# Tuning a nanobody against a bacterial transcriptional regulator

The starting design is a nanobody that sits against a bacterial transcriptional regulator mainly through its CDR2 loop. Every structure and outcome here is computed, with nothing measured in a lab.

Target sequence: MSSTLEYIEFICNQIDEEWHPSYRKMFGDYFVYIRNKPIILVCDDVAYVKKLPCIASLMKDAESDIPFQGANEWYILDIEDRALVDEVVSALEKVSTVPLKRKRKKTP

Starting nanobody: EVQLVESGGGVVQPGGSLRLSCAASGSIASLNELYWYRQAAGIERELIATILSLDITMYVDSVKGRFTISRDNSENTMYLQMNSLRAEDTGLYYCAARRIIRRGTLHYWGQGTLVTVSS

Predicted structure:
Amino acid sequence: MSSTLEYIEFICNQIDEEWHPSYRKMFGDYFVYIRNKPIILVCDDVAYVKKLPCIASLMKDAESDIPFQGANEWYILDIEDRALVDEVVSALEKVSTVPLKRKRKKTP
Amino acid sequence: EVQLVESGGGVVQPGGSLRLSCAASGSIASLNELYWYRQAAGIERELIATILSLDITMYVDSVKGRFTISRDNSENTMYLQMNSLRAEDTGLYYCAARRIIRRGTLHYWGQGTLVTVSS
């Protein structure tokens, strides 16, 4: 089973453009990327986010499920709750970013 | 300036095992997403395993339970352990990586190592 492209595009539209949402299809499912980080996994038209301490309070009332064979449980994200989505995305993107101490030139 | 070099390919019988290595010339810890692809003759390159941010690992269905992706940051090497090999696993295996930088993403590819599964 897989998610429809229409649903993925709907999810991306629920996300503020400042986050630069995009998506990649992987293994028949989709990851929605936030500032080039994979944050929301979409399987069978259900949106999931990884269970991390930084969102535990935000997701205290959320359901959990196993998104694919062999995975741990992830929180199911209510993508229609735009305020919740923004807070969750913000918290997860922060922990996905390695702090940069750029004192040297970097060749693109 | 990261270079990726695969090794460990070879000829193996069905049911056998191989372990592929992907050595990085720079720090593998700085690579945010790590990938193994394979390509059989006449077929598009297929993503088969990945390690994503937050150490999420995923596999294509045809290799689940048989292949394991891993990395060893102290050795600057990523691995693909391939067990219970089948004739359809024959192909050229590439490692690849993405590094997330302030202004986008850098992409790195190895040149491939050949795996042949034949009786």
């Amino acid at each position: 089973m897989s998610s429809t492209l229409e649903y993925i595009e709907f999810i991306c539209n629920q996300i503020d453009e400042e986050w630069h949402p995009s998506y990649r299809k992987m293994f028949g499912d989709y990851f929605v990327y936030i500032r080039n980080k994979p944050i929301i996994l979409v399987c069978d038209d259900v949106a999931y986010v990884k269970k991390l301490p930084c969102i535990a309070s935000l997701m205290k009332d959320a359901e959990s499920d196993i998104p694919f064979q062999g995975a741990n449980e992830w929180y199911i994200l209510d993508i229609e709750d735009r305020a919740l989505v923004d807070e969750v995305v913000s918290a997860l993107e922060k922990v996905s970013t390695v702090p940069l101490k750029r004192k040297r030139k970097k060749t693109p | 300036e990261v270079q990726l070099v695969e090794s460990g390919g070879g000829v193996v019988q069905p049911g056998g095992s191989l372990r592929l290595s992907c050595a990085a010339s720079g720090s593998i810890a700085s690579l945010n997403e790590l990938y193994w692809y394979r390509q059989a003759a006449g077929i598009e390159r297929e993503l088969i395993a990945t390690i994503l941010s937050l150490d999420i690992t995923m596999y294509v269905d045809s290799v689940k339970g048989r292949f394991t992706i891993s990395r060893d940051n102290s050795e600057n090497t990523m691995y693909l352990q391939m067990n219970s090999l089948r004739a359809e696993d024959t192909g050229l295996y590439y490692c690849a990586a993405r590094r997330i930088i302030r202004r986008g993403t850098l992409h790195y590819w190895g040149q491939g190592t050949l795996v042949t599964v034949s009786s």

Residues are numbered sequentially along each chain, not by an antibody scheme. In CDR2, the binder's Leu52, Leu54, Ile56 and Met58 cover a largely hydrophobic target surface that includes Met26, Phe31, Pro38, Phe68, Trp74 and Val95. The binder's Leu47, Thr50, Met58 and Val60 gather around target Phe27.

CDR1 supplies polar contacts, with binder Glu33 and Tyr35 both engaging target Arg24, while CDR3 reaches target Asn36. Each variant is built on the best design so far, the incumbent, and compared with it.

## E33V and L54N

What happens when a charged position turns greasy and a greasy one turns polar? Binder Glu33 forms a salt bridge with target Arg24 and a hydrogen bond to target Tyr33. Binder Leu54 rests against target Leu52 and Val95, with a backbone hydrogen bond to target Lys50.

The variant ranks far lower and has no reliable predicted pose. Either mutation could be responsible, since valine cannot pair with arginine and asparagine is a poor match for a hydrophobic patch.

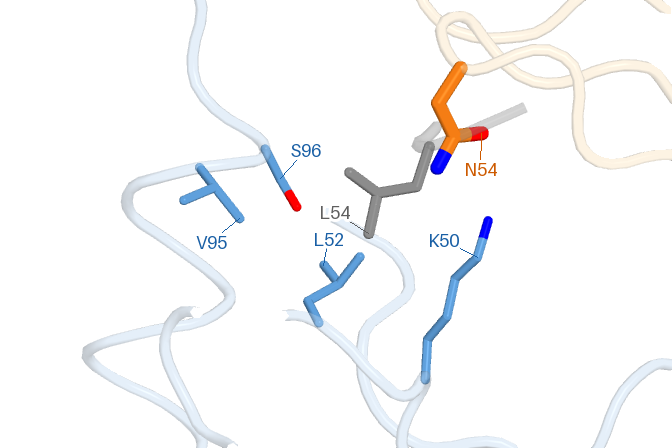
L54N laid onto the earlier design's pose, with the old side chain gray, the new one orange, and target Lys50, Leu52, Val95 and Ser96 blue. These views use one predicted model apiece and draw its polar contacts as dashes; a bond that most other predictions lack is treated as absent in the text.

## M58W and I101Y

How does the interface respond to extra aromatic rings? Binder Met58 lies among target Phe27, Phe31 and Phe68, whereas Ile101 in CDR3 has no consistent partner.

This pair ranks far below the incumbent. The binder's placement becomes uncertain, perhaps because a rigid tryptophan cannot fit where flexible methionine does, though I101Y may contribute.

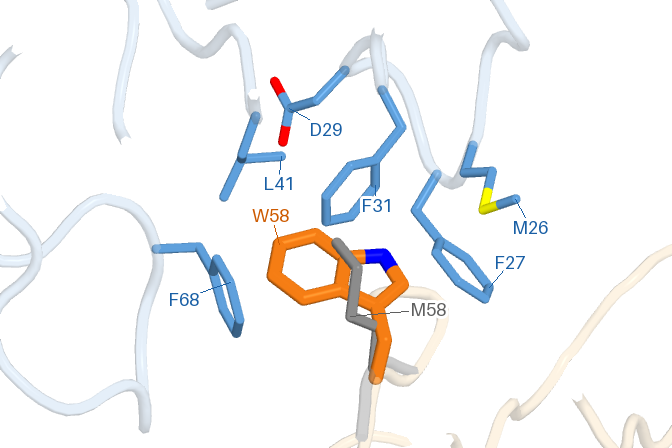
M58W overlaid on the earlier pose, near target Phe27, Phe31 and Phe68.

## T50N and S53N

Does asparagine suit two small CDR2 positions? Binder Thr50 leans on target Phe27, and binder Ser53 on target Pro38.

The result ranks lower, with no dependable pose to inspect. Both target partners are nonpolar rings, which probably offer an amide little in exchange for the water it sheds.

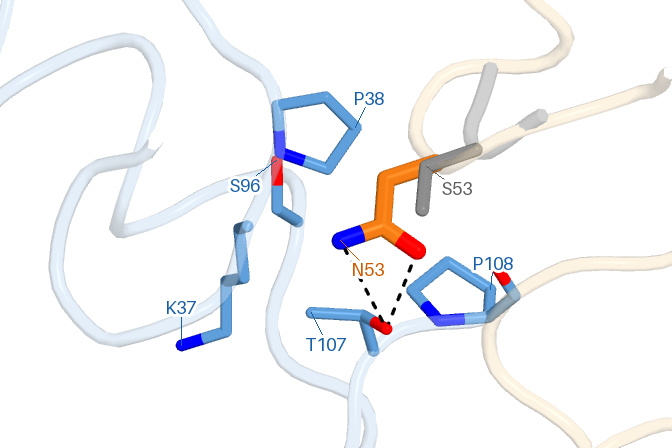
S53N with target Lys37, Pro38 and Ser96.

## E33I and T57W

Can hydrophobic bulk stand in for a charge pair? Isoleucine replaces binder Glu33, the partner of target Arg24 and Tyr33, and tryptophan replaces CDR2's Thr57, which only grazes target Phe68.

The variant ranks far lower. Its contacts cannot be read with confidence, but the loss of the carboxylate is a plausible cause, shared with the E33V variant.

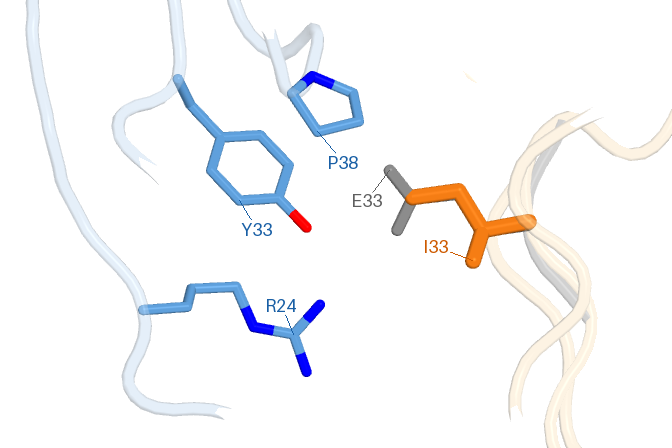
E33I placed on the earlier pose beside target Arg24, Tyr33 and Pro38.

## S53P and T105I

What comes of trading two hydroxyl groups for nonpolar side chains? Binder Ser53 contacts target Pro38, and Thr105 in CDR3 just brushes target Asn36.

This variant ranks higher and becomes the incumbent, carrying both mutations forward. Pro53 keeps the contact with target Pro38, and Ile105 now rests against target Asn36. Proline may steady the CDR2 backbone while isoleucine adds contact surface, but their contributions cannot be separated.

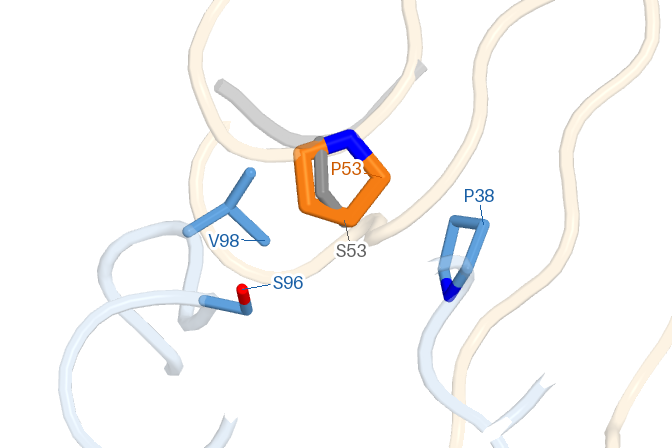
S53P alongside target Pro38, Ser96 and Val98.

## S27G and E33G

How does CDR1 fare with two new glycines? Binder Ser27 makes no lasting target contact. Binder Glu33 pairs with target Arg24, and both hydrogen-bonds to and lies against target Tyr33.

The design ranks far lower, and no clear binding mode emerges. Glycine removes the Glu33 side chain altogether, and the two mutations may also loosen the loop.

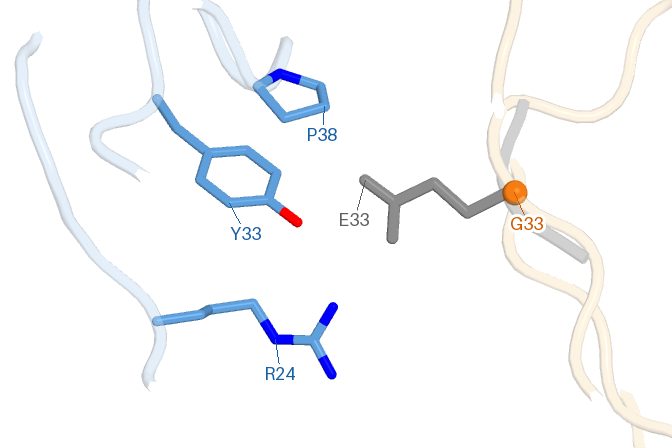
E33G superimposed on the earlier pose, with target Arg24, Tyr33 and Pro38.

## R98T

What does removing a positive charge next to another one do? Arg98 in the binder's CDR3 lies against target Arg24, despite their like charges.

On its own, this mutation ranks far lower, leaving no trustworthy pose. Simple charge repulsion would suggest the opposite. Arginines can stack their flat guanidinium groups, particularly with a carboxylate nearby, so Arg98 may provide packing or loop support that threonine cannot.

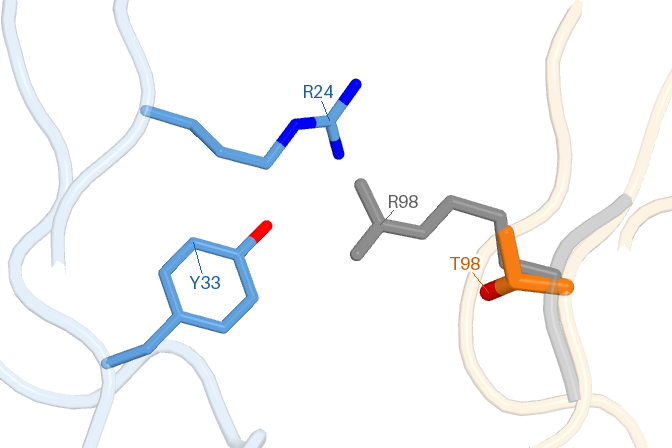
R98T set onto the earlier pose, next to target Arg24 and Tyr33.

## I100V

Does a single carbon matter in CDR3? Binder Ile100 touches target Asn36 and Lys37, and valine is its slightly shorter relative.

The variant ranks higher, so Val100 joins the incumbent. It still meets target Asn36 but no longer reaches Lys37. The contacts do not explain the gain, although a smaller side chain might let the loop settle more comfortably.

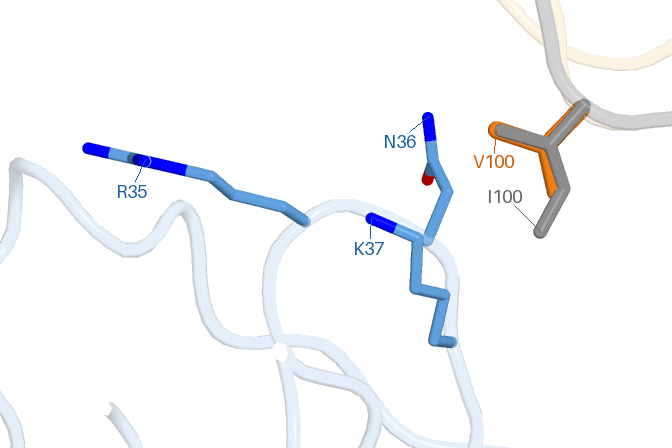
I100V with target Arg35, Asn36 and Lys37.

## L52W and P53M

How do larger side chains sit in the middle of CDR2? The binder's Leu52 nestles among target Met26, Phe31 and Pro38, and its neighbor Pro53 also meets target Pro38.

Far lower is where this variant ranks, and its pose is unresolved. Tryptophan may overfill the space that leucine occupies, while methionine gives up any rigidity the proline provides.

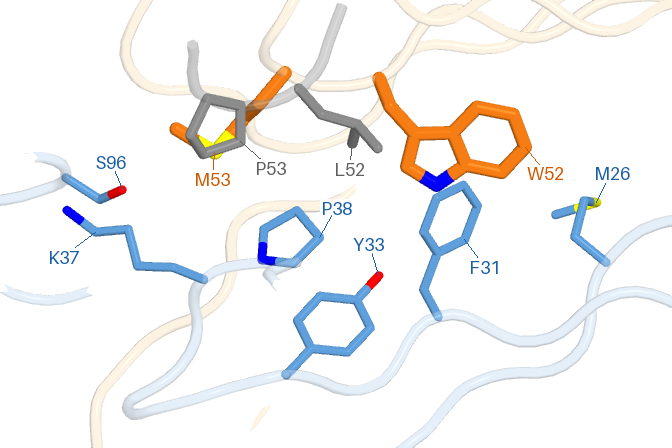
L52W and P53M near target Met26, Phe31, Tyr33 and Pro38.

## E33K and G104L

What if a CDR1 charge is reversed and a CDR3 glycine gains a side chain? Binder Glu33 engages target Arg24, Tyr33 and now Pro38, while binder Gly104 skims target Asn36.

The combination ranks far lower and yields no convincing pose. Lysine would put another positive charge near target Arg24 and binder Arg98, a likely penalty whatever the leucine does.

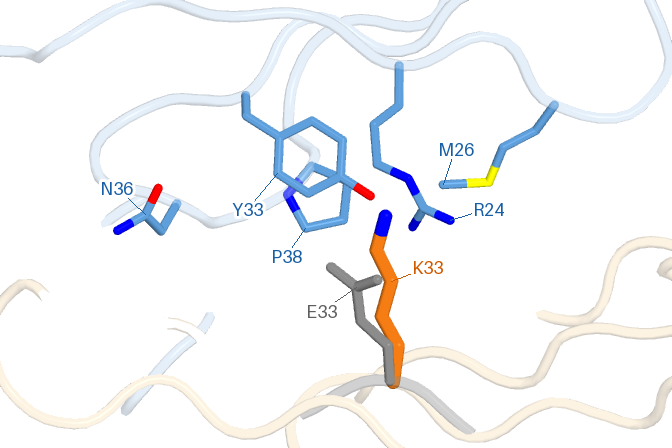
E33K mapped onto the earlier pose, with target Arg24, Tyr33 and Pro38.

## E33D and R98Y

Can a shorter acid and an aromatic ring serve around target Arg24? Binder Glu33 forms the salt bridge to it, and binder Arg98 lies alongside it.

This variant ranks far below the incumbent, without a settled pose. Aspartate keeps the charge but may lack the reach. Because replacing Arg98 is already costly in R98T, the drop cannot be pinned on aspartate.

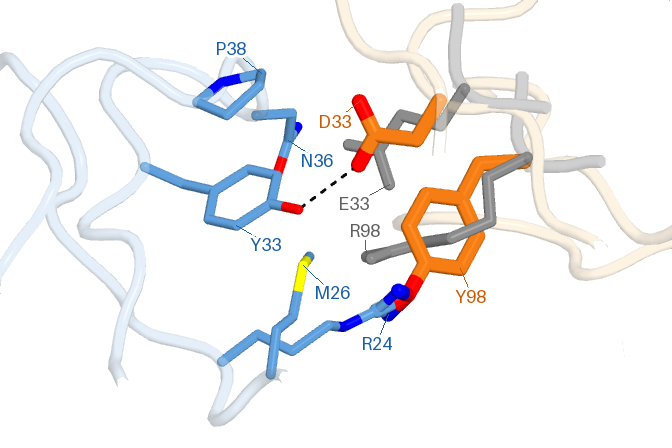
E33D and R98Y with target Arg24, Met26 and Tyr33.

## G104I and I105R

How do added bulk and charge play beside target Asn36? Binder Gly104 makes only glancing contact with it, and binder Ile105 rests against it.

The pair ranks far lower. No pose is firm enough to show why, but isoleucine could disrupt a backbone shape that glycine allows, and arginine adds charge to an already arginine-rich loop.

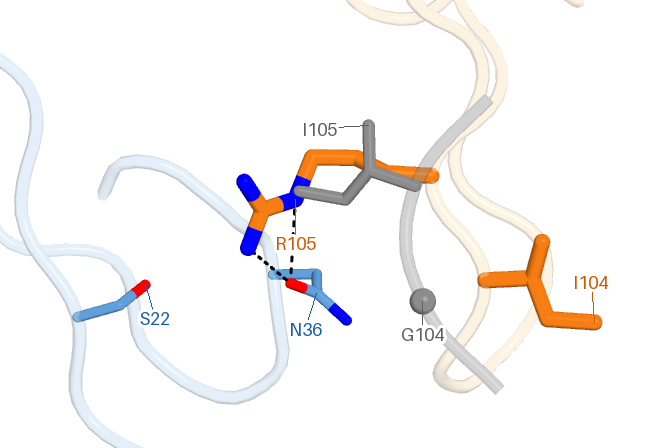
G104I and I105R near target Ser22 and Asn36.

## M58V and I105Y

What follows when one contact shrinks and another grows? Binder Met58 reaches target Phe27, Phe31 and Phe68, and binder Ile105 meets target Asn36.

Together the mutations rank far lower, with the binder's position in doubt. Valine may be too short for the phenylalanine cluster. Taken with M58W, this hints that methionine's length and flexibility matter, though neither mutation is tested alone.

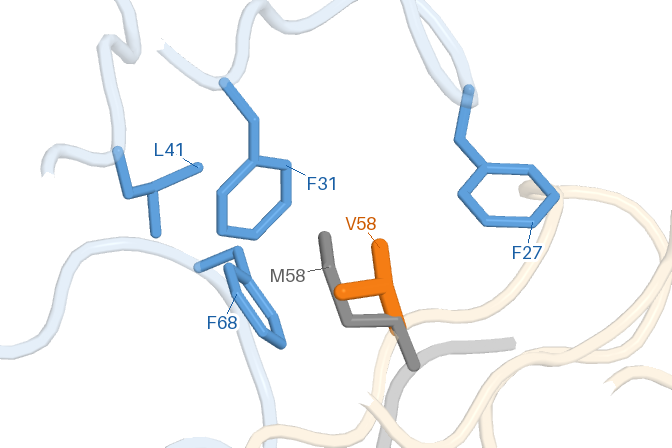
M58V among target Phe27, Phe31, Leu41 and Phe68.

## I56Y

Does an aromatic ring suit the spot beside target Trp74? Ile56 in the binder's CDR2 currently contacts both that tryptophan and target Lys50.

The variant ranks far lower. Tyr56 keeps target Trp74 and picks up Phe68, but loses Lys50. Compact isoleucine probably fits against the lysine in a way the longer, flat ring cannot, and a new aromatic neighbor does not appear to compensate.

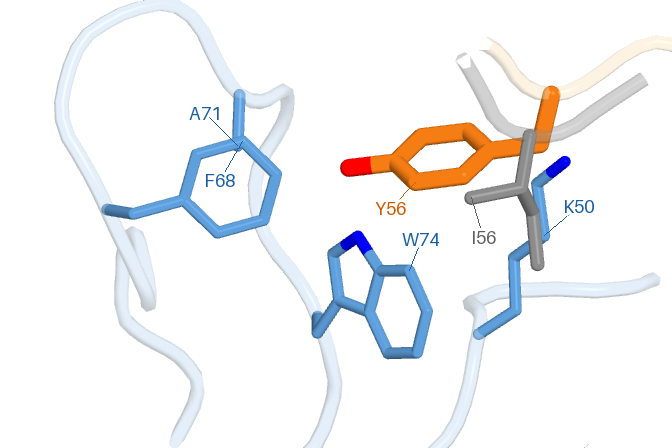
I56Y with target Lys50, Phe68, Ala71 and Trp74.

## E33L

Is a side chain of similar size enough at binder position 33? Leucine roughly matches the bulk of Glu33, which bonds to target Arg24 and Tyr33 and touches target Pro38.

This lone mutation ranks far lower and leaves the pose uncertain. It isolates what the paired mutations suggest: the glutamate matters, most likely through its salt bridge and hydrogen bond.

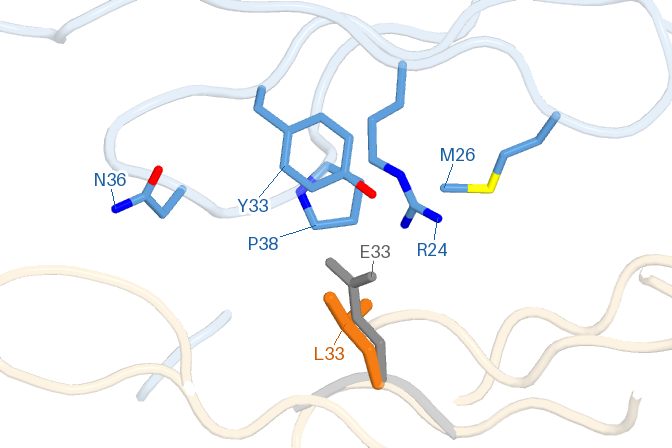
E33L laid over the earlier pose, with target Arg24, Tyr33 and Pro38.

## L52M and R98Y

How does a more flexible CDR2 side chain combine with a CDR3 tyrosine? Binder Leu52 contacts target Met26, Phe31 and Pro38, and binder Arg98 flanks target Arg24.

The design ranks far lower, and its contacts are not reliably predicted. Every variant lacking Arg98 has dropped sharply, which makes R98Y the likelier cause and leaves the effect of methionine open.

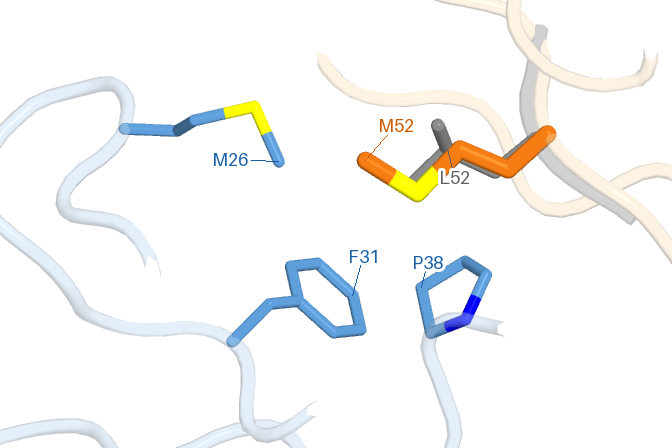
L52M beside target Met26, Phe31 and Pro38.

## I56Y and Y59H

Does tyrosine at binder position 56 behave differently with a second CDR2 mutation? Binder Ile56 sits against target Lys50 and Trp74, while binder Tyr59 lightly brushes target Phe27.

This variant also ranks far lower. Tyr56 meets target Phe31, Phe68 and Trp74 but again misses Lys50, and His59 remains marginal. I56Y is probably enough to account for the result, given its effect alone.

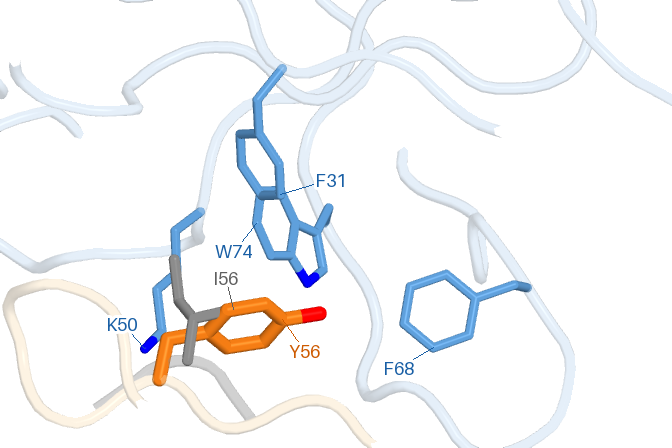
I56Y surrounded by target Phe31, Lys50, Phe68 and Trp74.

## L54M and I105V

What do two conservative hydrophobic swaps bring? Binder Leu54 touches target Leu52, Val95 and Ser96 and has a backbone hydrogen bond to target Lys50. Binder Ile105 lies against target Asn36.

The variant ranks higher, and both mutations are kept. Met54 retains the hydrogen bond and the contacts with target Leu52 and Val95, and exchanges Ser96 for Leu92 in the target's helix. Val105 still meets target Asn36.

Elsewhere, binder Tyr35 gains contact with target Met26, and binder Asp55 gains a backbone hydrogen bond to target Lys50. Methionine's reach may seat CDR2 better, though the valine could share the credit.

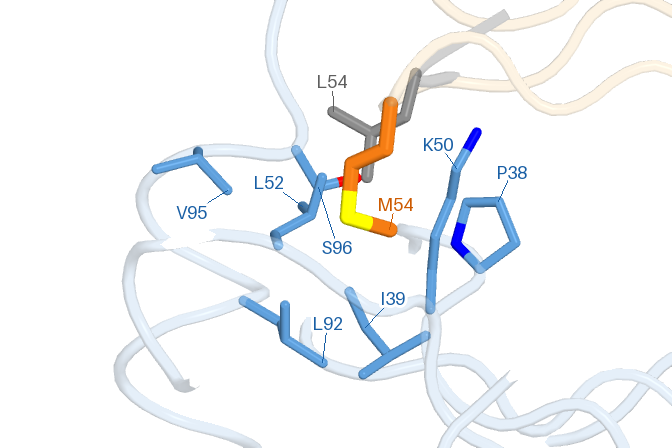
L54M with target Lys50, Leu52, Leu92, Val95 and Ser96.

## The resulting design

The best design overall carries S53P, L54M, I100V and T105V, the last by way of isoleucine. It ranks far higher than the start, and its interface is predicted with moderate confidence.

Final nanobody: EVQLVESGGGVVQPGGSLRLSCAASGSIASLNELYWYRQAAGIERELIATILPMDITMYVDSVKGRFTISRDNSENTMYLQMNSLRAEDTGLYYCAARRVIRRGVLHYWGQGTLVTVSS

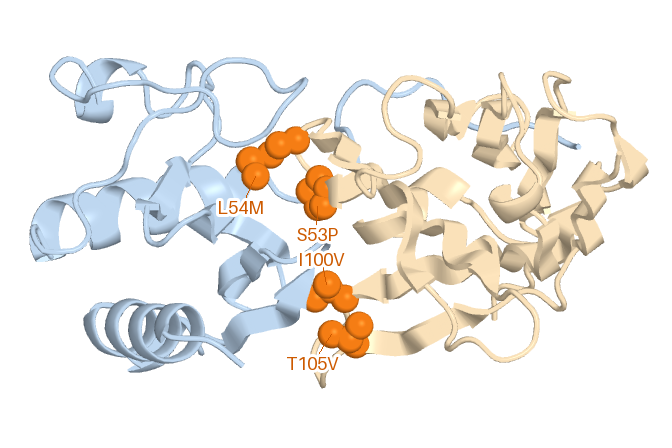
The whole final complex, with the target pale blue, the binder pale orange, and side chains that differ from the start as orange spheres.

## What this target wants from a binder

The predictions favor a polar anchor around target Arg24: binder Glu33 for the salt bridge, Tyr35 for a hydrogen bond, and Arg98 packed alongside. Single mutations support the importance of both Glu33 and Arg98.

They also favor a CDR2 of medium-sized, nonaromatic hydrophobic residues. Binder Leu52 covers target Met26, Phe31 and Pro38, binder Ile56 fits against target Lys50 and Trp74, and binder Met58 reaches the target's phenylalanine cluster. Binder Pro53 meets target Pro38, and binder Met54 extends to target Leu92 and Val95, although each arrives with a companion mutation. In CDR3, compact valines at positions 100 and 105 suit target Asn36.

The predictions argue against neutralizing or reversing the charge of binder Glu33, removing Arg98 merely because it faces a like charge, and putting tyrosine at position 56. Less certainly, because the evidence comes from paired mutations, they disfavor tryptophans and asparagines on the binder's CDR2 contact face.